Designing a minibinder for the DivIB POTRA domain

The target is the POTRA domain of the cell division protein DivIB from Streptococcus pyogenes serotype M2.

Target sequence: SKKKEFSVRGNHQTNLDELIKASKVKASDYWLTLLISPGQYERPILRTIPWVKSVHLSYHFPNHFLFNVIEF

The site centres on a helical stretch of the target bearing hydrophobic Leu32, Leu35 and Ile36. Around it lie Tyr30, Ser37, Arg43, Tyr59, Phe61 and the start of the target chain. The 86-residue binder meets this surface with helices 2 and 3 and the loop that follows them.

Starting binder: MSLAEKQLAIVERLLRVLDRGPTMRELSAAIQRARDDSDKEAAERMFDAFAAKVAANVSESDSDETTLRKIRPILEELRAEYRRAA

Backbone model:
């Protein structure tokens, strides 16, 4: 099986570890669910981290996920 | 169009992709394109439901072939649900 790999772009105050934690993504989540429904991982970030204006979780085959962040 | 009709259109689009015998790479790209091309609310609701059914039925250890085989009945179930709601 494939491990999920994460990176971040556009952050200034937020770091990758904070985004992963806020997203509620679990190591046990199948990578395909992140591809199919990125919104379930984006919404908790917006609820948790007030200086994040927007976040989009983009997918790059086969298992790389990029948090695209705009901060206030 | 109603929300259910918009959701149905997305599901039918993905079933047409499956009919062509795609690789997982091709299906992944098609899912992303379908989300980007569709009404935001309809796509979010449909893909949330799709993800939930995938989580319940598809194992991370399944091969690409097995995953593709399992995805078709999931989309068929969604199609039936949205047809009833439309």
């Amino acid at each position: 099986s494939k491990k999920k790999e994460f990176s971040v772009r556009g952050n200034h105050q937020t770091n990758l570890d904070e985004l992963i934690k806020a997203s509620k993504v679990k190591a046990s989540d199948y990578w395909l669910t992140l591809l199919i429904s990125p919104g379930q991982y984006e919404r908790p970030i917006l609820r948790t981290i007030p200086w994040v204006k927007s976040v989009h979780l983009s997918y790059h085959f086969p298992n790389h996920f990029l948090f695209n962040v705009i901060e206030f | 169009m109603s929300l259910a009709e918009k959701q149905l259109a997305i599901v039918e689009r993905l079933l047409r992709v499956l009919d062509r015998g795609p690789t997982m790479r091709e299906l992944s790209a098609a899912i992303q394109r379908a989300r980007d091309d569709s009404d935001k609310e309809a796509a979010e609701r449909m893909f949330d439901a799709f993800a939930a059914k995938v989580a319940a039925n598809v194992s991370e250890s399944d091969s690409d072939e097995t995953t593709l085989r399992k995805i078709r009945p999931i989309l068929e179930e969604l199609r039936a649900e949205y047809r009833r709601a439309a």

All structures and binding outcomes described here are computed, not measured. Each round modifies the best design so far and is compared with it.

1. What does A55P do at the end of binder helix 3? The design is predicted to bind more tightly, and the swap is kept. Alanine grazes target Thr33, whereas proline grazes target Tyr30, and binder Val54 and Val58 lose some packing. These contacts do not explain the gain, though proline's rigidity may help shape the adjoining loop.

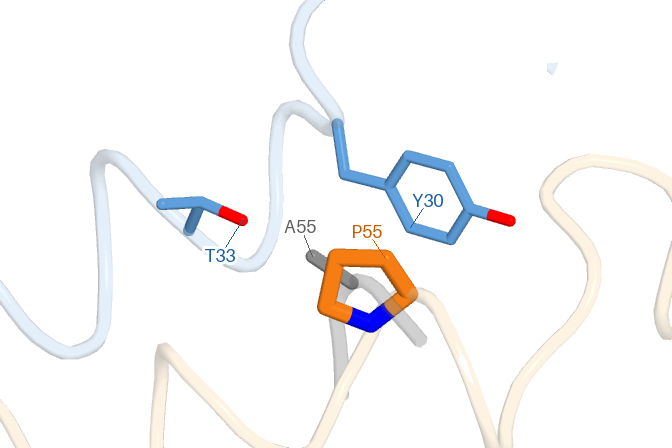
A55P is shown with target Tyr30 and Thr33, with the old side chain gray, the new one orange and target residues blue. Each close-up shows one of several predicted models, with close polar atoms joined by dashes; the text counts only contacts that most of the models share.

2. How does Q32M in helix 2 fare? Predicted binding is weaker, so glutamine stays. In the best design so far it only brushes target Ser58, while methionine rests against target Leu35 and Tyr59. That looks like a good hydrophobic match, so the contacts leave the loss unexplained.

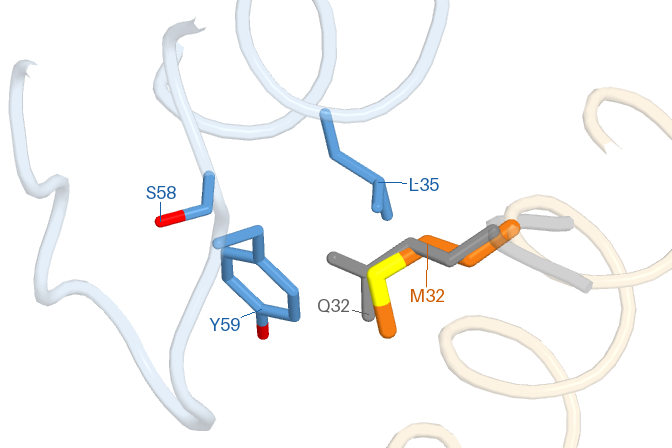
Q32M is shown with target Leu35, Ser58 and Tyr59.

3. What follows from I31W+D48T+I71W, in helices 2, 3 and 4? The modelled design probably binds more weakly and is set aside. Both tryptophans extend contact with the target's hydrophobic patch, but Thr48 loses the aspartate's hydrogen bond to target Ser37 and salt bridge to Arg43. The polar losses may outweigh the added packing, although no swap is isolated.

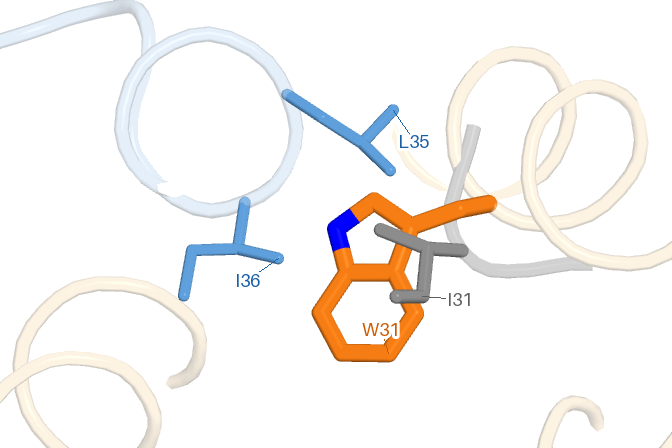
I31W is shown with target Leu35 and Ile36.

4. What happens when F47G removes a ring from helix 3? The design is predicted to bind about as tightly as before, and the swap is not adopted. Phenylalanine lies against target Ile36, which glycine hardly reaches. Binder Arg35 and Met46 pick up contact with that residue, perhaps compensating for the missing ring.

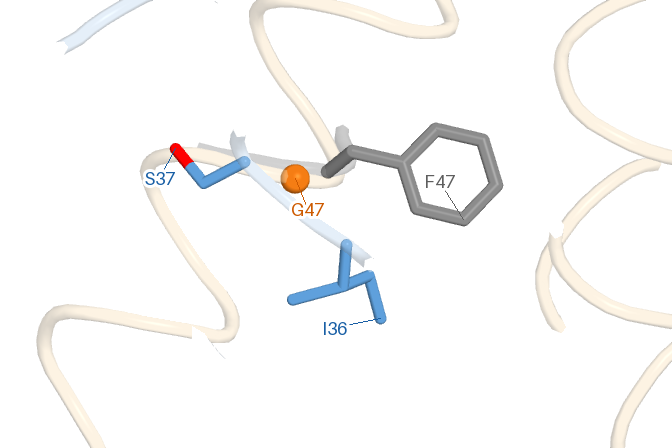
F47G is shown with target Ile36 and Ser37.

5. How does F47I compare at the same position? It is predicted to bind more weakly, so Phe47 remains. Isoleucine keeps contact with target Ile36 and adds Ser37, but binder Arg25 and Arg35 lose their packing against target Phe61 and Pro38, respectively. The branched side chain may shift how helix 2 sits.

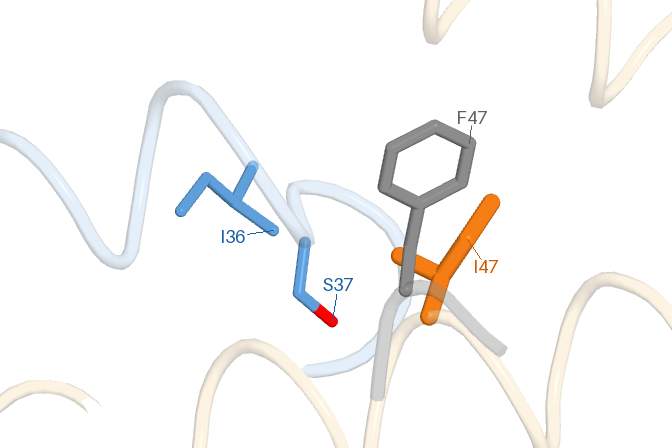
F47I is shown with target Ile36 and Ser37.

6. What do the methionines of Q32M+F50M+I71M bring? The design is predicted to bind more weakly and is dropped. Binder Met32 again reaches target Leu35 and Tyr59, while Met50 and Met71 preserve their predecessors' contacts. Binder Ile31 and Val54 lose hydrophobic packing. Given round 2, Q32M could account for the result without the other swaps.

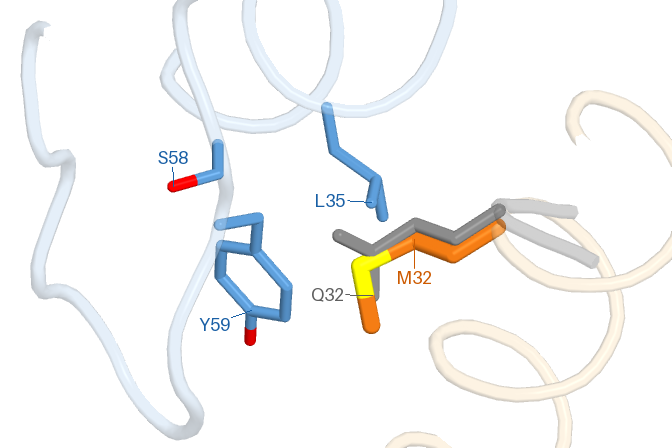
Q32M is shown with target Leu35, Ser58 and Tyr59.

7. How does helix 3 take F47Y+F50V+A51H? Predicted binding is much weaker, and none is kept. Binder positions 47 and 50 still meet target Ile36, but His51 trades alanine's contact there for target Thr33 and Ser37. The salt bridge from binder Asp48 to target Arg43 disappears. Histidine may be too bulky here, though the blame could be shared.

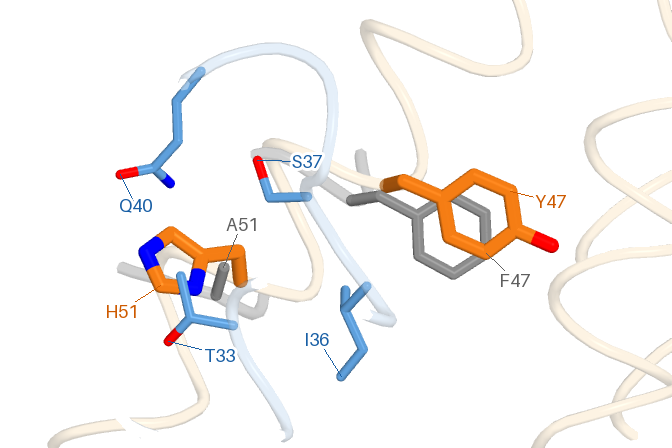
A51H and F47Y are shown with target Thr33, Ile36, Ser37 and Gln40.

8. What comes of R35K+M46F+F47M+V54I? The design is predicted to bind far more weakly and is discarded. Lys35 exchanges arginine's contact with target Pro38 for hydrogen bonds to the backbone of target Leu35 and Ile36. Met47 and Ile54 keep the old partners, and position 46 still has no lasting contact. Binder Ser28 and Ile31 lose packing and Asp48 loses its salt bridge, suggesting a poorer overall fit.

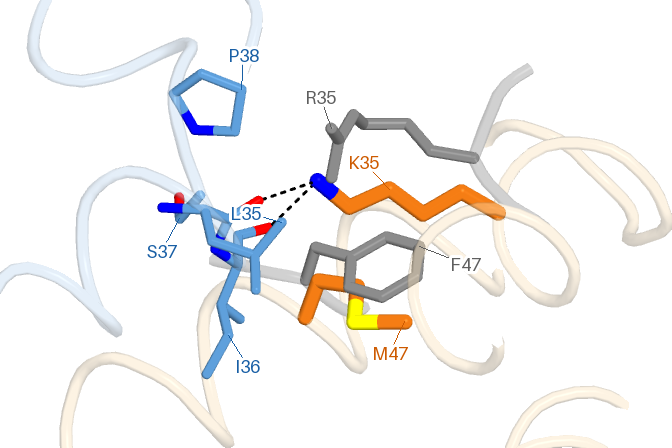
R35K and F47M are shown with target Leu35, Ile36, Ser37 and Pro38.

9. What is the effect of R25E+F47M+D48N? Binding is predicted to weaken, so these swaps are left behind. Binder Glu25 and Met47 only skim target Phe61 and Ile36, where the old side chains rested. Neutral Asn48 keeps the hydrogen bond to target Ser37 but cannot form the salt bridge to Arg43. Any of these losses could contribute.

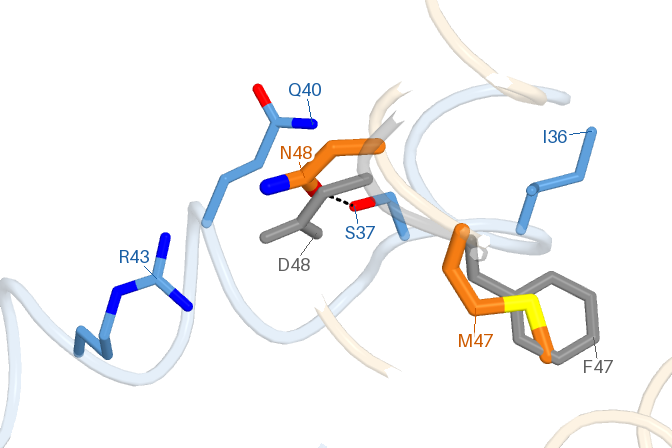
D48N and F47M are shown with target Ile36, Ser37, Gln40 and Arg43.

10. Where does R25W+E44H+P55K lead? The design is predicted to bind much more weakly and is rejected. Beforehand, binder Arg25 lies against target Phe61, while Glu44 and Pro55 lightly touch target Arg43 and Tyr30. Afterward the binder cannot be placed reliably, so no new contacts can explain the loss.

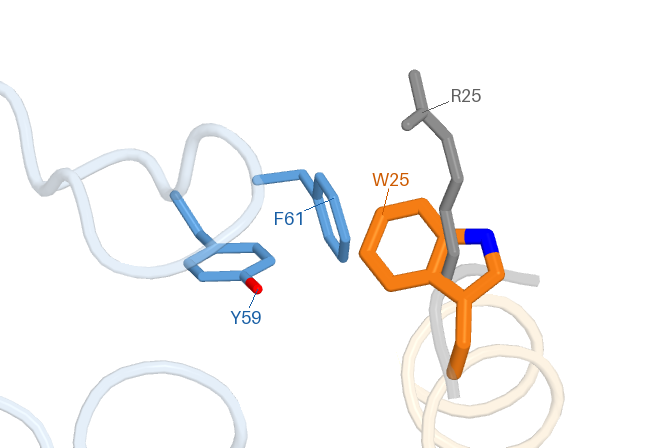
R25W is shown with target Tyr59 and Phe61.

11. How does R25I+S28Y+P55Y+V58I turn out? Modelled binding is far weaker, and the set is dropped. Ile25 retains contact with target Phe61, Tyr28 adds a hydrogen bond to the backbone of target Tyr59, and Tyr55 reaches target Thr33. However, binder position 58 loses its backbone hydrogen bond to target Tyr30, and binder Met24 and Ala51 lose packing. Added bulk or removal of the proline may be responsible.

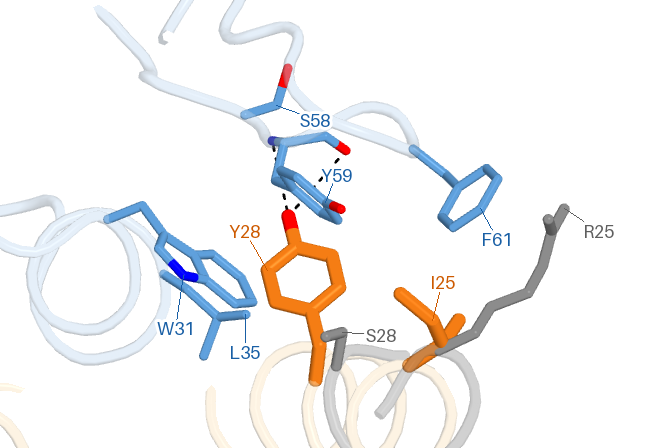
S28Y and R25I are shown with target Trp31, Leu35, Ser58, Tyr59 and Phe61.

12. What does R35W do alone in helix 2? It is predicted to bind much more weakly, so arginine stays. Tryptophan gives up contact with target Pro38 and hydrogen-bonds to the backbone of Ile36. Binder Ser28 loses target Leu35 and Tyr59, and binder Ile31 loses target Ile36, suggesting that the rigid ring unseats the helix.

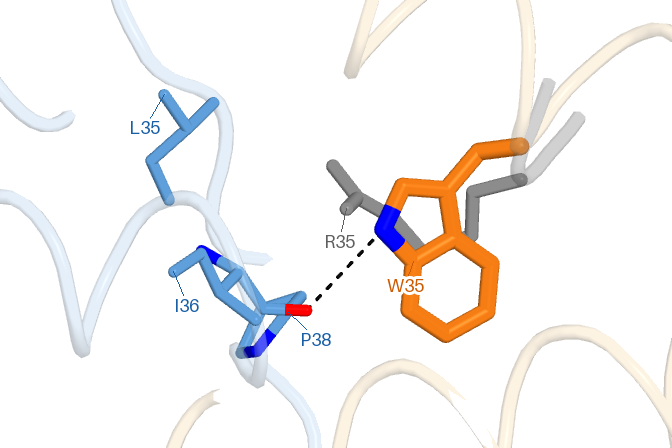
R35W is shown with target Leu35, Ile36 and Pro38.

13. What about S28F+Q32I+E60W+I71M? Predicted binding is far weaker, and nothing carries forward. The swaps replace binder Ser28, nestled against target Leu35 and Tyr59, and Glu60, beside target Ser1 and Tyr30, along with residues making only glancing contact. No dependable bound arrangement emerges, leaving the cause unresolved.

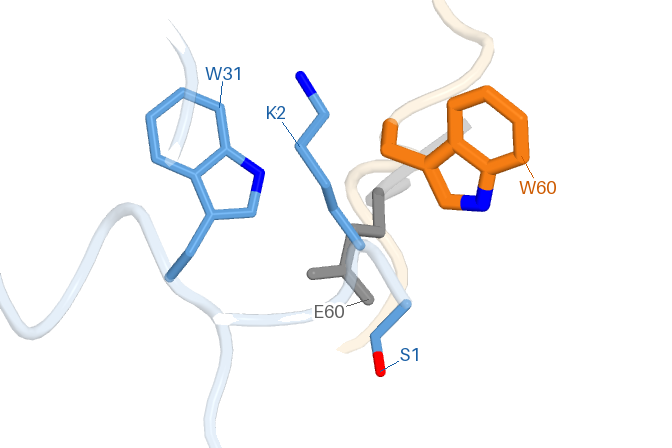
E60W is shown with target Ser1, Lys2 and Trp31, with the old binder laid onto the new pose.

14. How does S28D in helix 2 affect the design? It probably binds more weakly in the prediction, and serine is retained. The binder adopts a different pose, with Asp28 touching target Tyr30 and hydrogen-bonding to the backbone of Trp31. A charge may be poorly tolerated in serine's largely nonpolar spot beside target Leu35 and Tyr59.

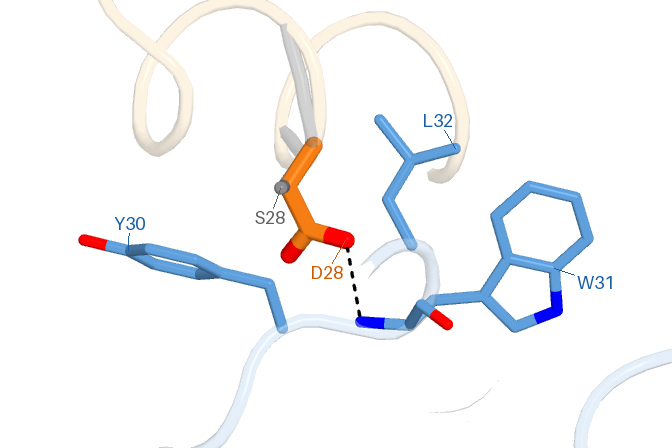
S28D is shown with target Tyr30, Trp31 and Leu32, with the old binder laid onto the new pose.

15. What does E60L do in the loop after helix 3? The design is predicted to bind far more weakly and is set aside. Leucine keeps glutamate's contact with target Tyr30 but loses Ser1, and binder Ser28 and Ile31 also lose packing. An acidic side chain may better suit the polar, lysine-rich start of the target chain.

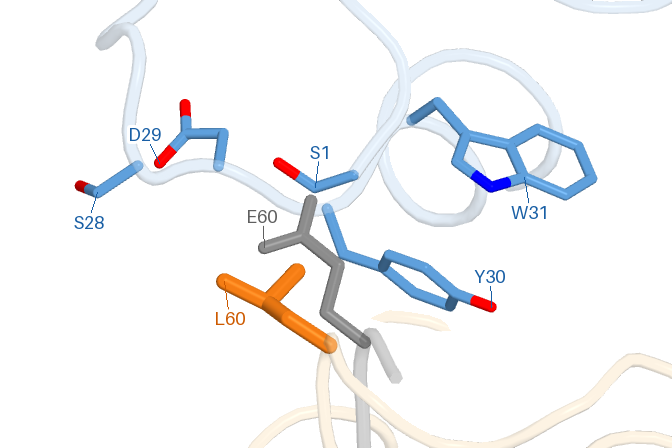
E60L is shown with target Ser1, Ser28, Asp29, Tyr30 and Trp31.

16. What results from Q32E+F47Q+E60D? The design is predicted to bind more tightly and becomes the best design so far. Asp60 keeps contact with target Ser1 and Tyr30, adding hydrogen bonds to Ser1 and the backbone of Lys2. Gln47 meets polar target Ser37 in place of Ile36, while Glu32 still only brushes target Ser58. The new hydrogen bonds may help, but no single swap can be credited.

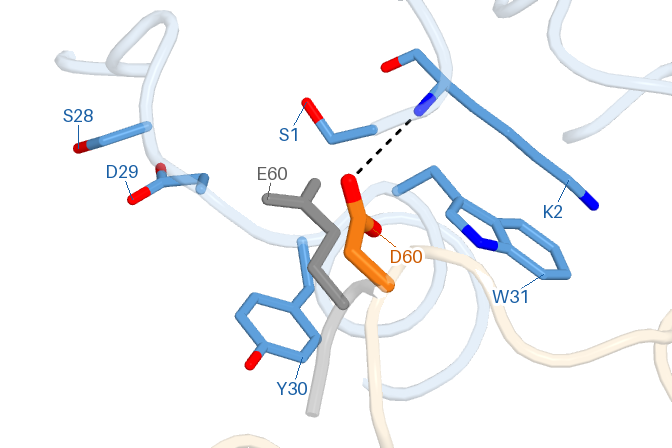
E60D is shown with target Ser1, Lys2, Ser28, Asp29, Tyr30 and Trp31.

17. How does E32L+Q47V+V54I+D60K perform? Computed binding is much weaker, so the round 16 design stands. The swaps remove binder Asp60, which hydrogen-bonds to target Ser1 and Lys2, and Gln47, which meets target Ser37. Lys60 might be repelled by the target's lysines, but the new complex is too uncertain to establish a cause.

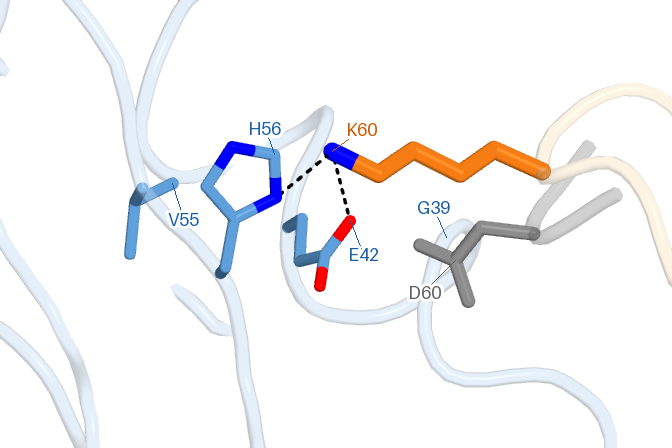
D60K is shown with target Gly39, Glu42, Val55 and His56, with the old binder laid onto the new pose.

18. What do the glutamates of A9E+R25E+R33E+D60E do? The design is predicted to bind slightly more tightly, and all are kept. Glu25 preserves arginine's contact with target Phe61, hydrogen-bonds to its backbone and reaches target Tyr59. Glu60 keeps the hydrogen bond to target Ser1 but loses the one to Lys2. Binder positions 9 and 33 make no lasting contact before or after, though their charge could matter. R25E also appears in the unsuccessful round 9, so its own contribution is uncertain.

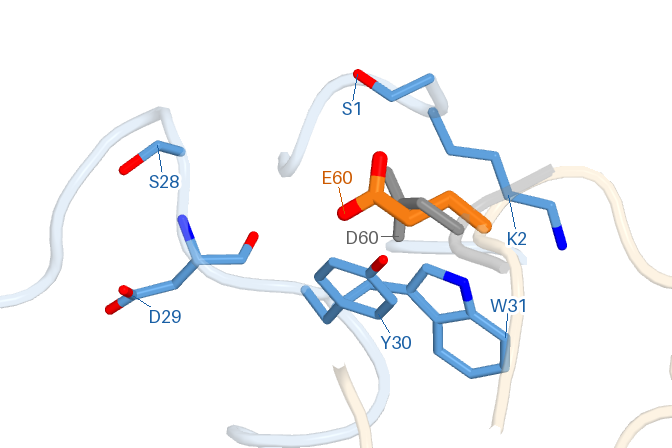
D60E is shown with target Ser1, Lys2, Ser28, Asp29, Tyr30 and Trp31.

The round 18 design is the best overall and is predicted to bind far more tightly than the start. It carries A9E+R25E+Q32E+R33E+F47Q+A55P, with position 60 back at its original glutamate.

Final binder: MSLAEKQLEIVERLLRVLDRGPTMEELSAAIEEARDDSDKEAAERMQDAFAAKVPANVSESDSDETTLRKIRPILEELRAEYRRAA

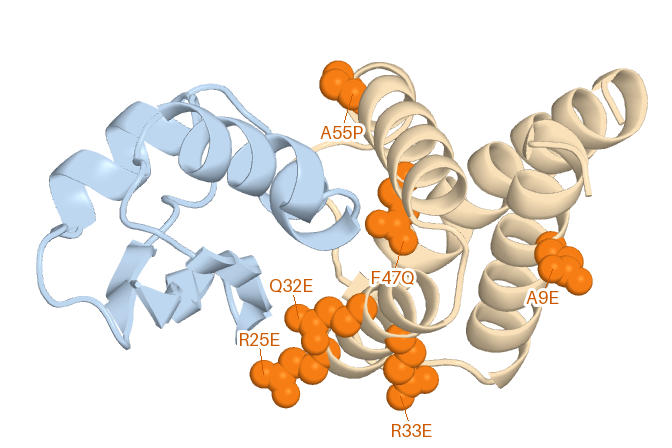
The whole final complex is shown with the target pale blue, the binder pale orange and side chains that differ from the start as orange spheres.

The predictions favor a binder that covers target Leu32, Leu35 and Ile36 with nonpolar side chains, here binder Met24, Leu27, Ile31, Phe50, Ala51 and Val54. They favor keeping binder positions 28 and 51 small and uncharged, with proline at 55 beside target Tyr30. Binder position 47 needs no aromatic ring and accommodates glutamine.

Around that centre, the predictions favor polar partners. Binder Arg35 lies against target Pro38 and pairs with target Glu42. Binder Glu44 and Asp48 form salt bridges with target Arg43, and Asp48 also hydrogen-bonds to target Ser37. An acid at binder position 60 meets target Ser1, and binder Glu25 can reach the backbone of target Phe61.

The clearest swaps to avoid, each predicted to weaken binding on its own, are R35W, E60L, Q32M and F47I, with S28D a probable addition. Combinations that lose the Asp48 salt bridge also fare poorly. Overall, the predictions favor preserving the central fit and its polar border over adding hydrophobic bulk.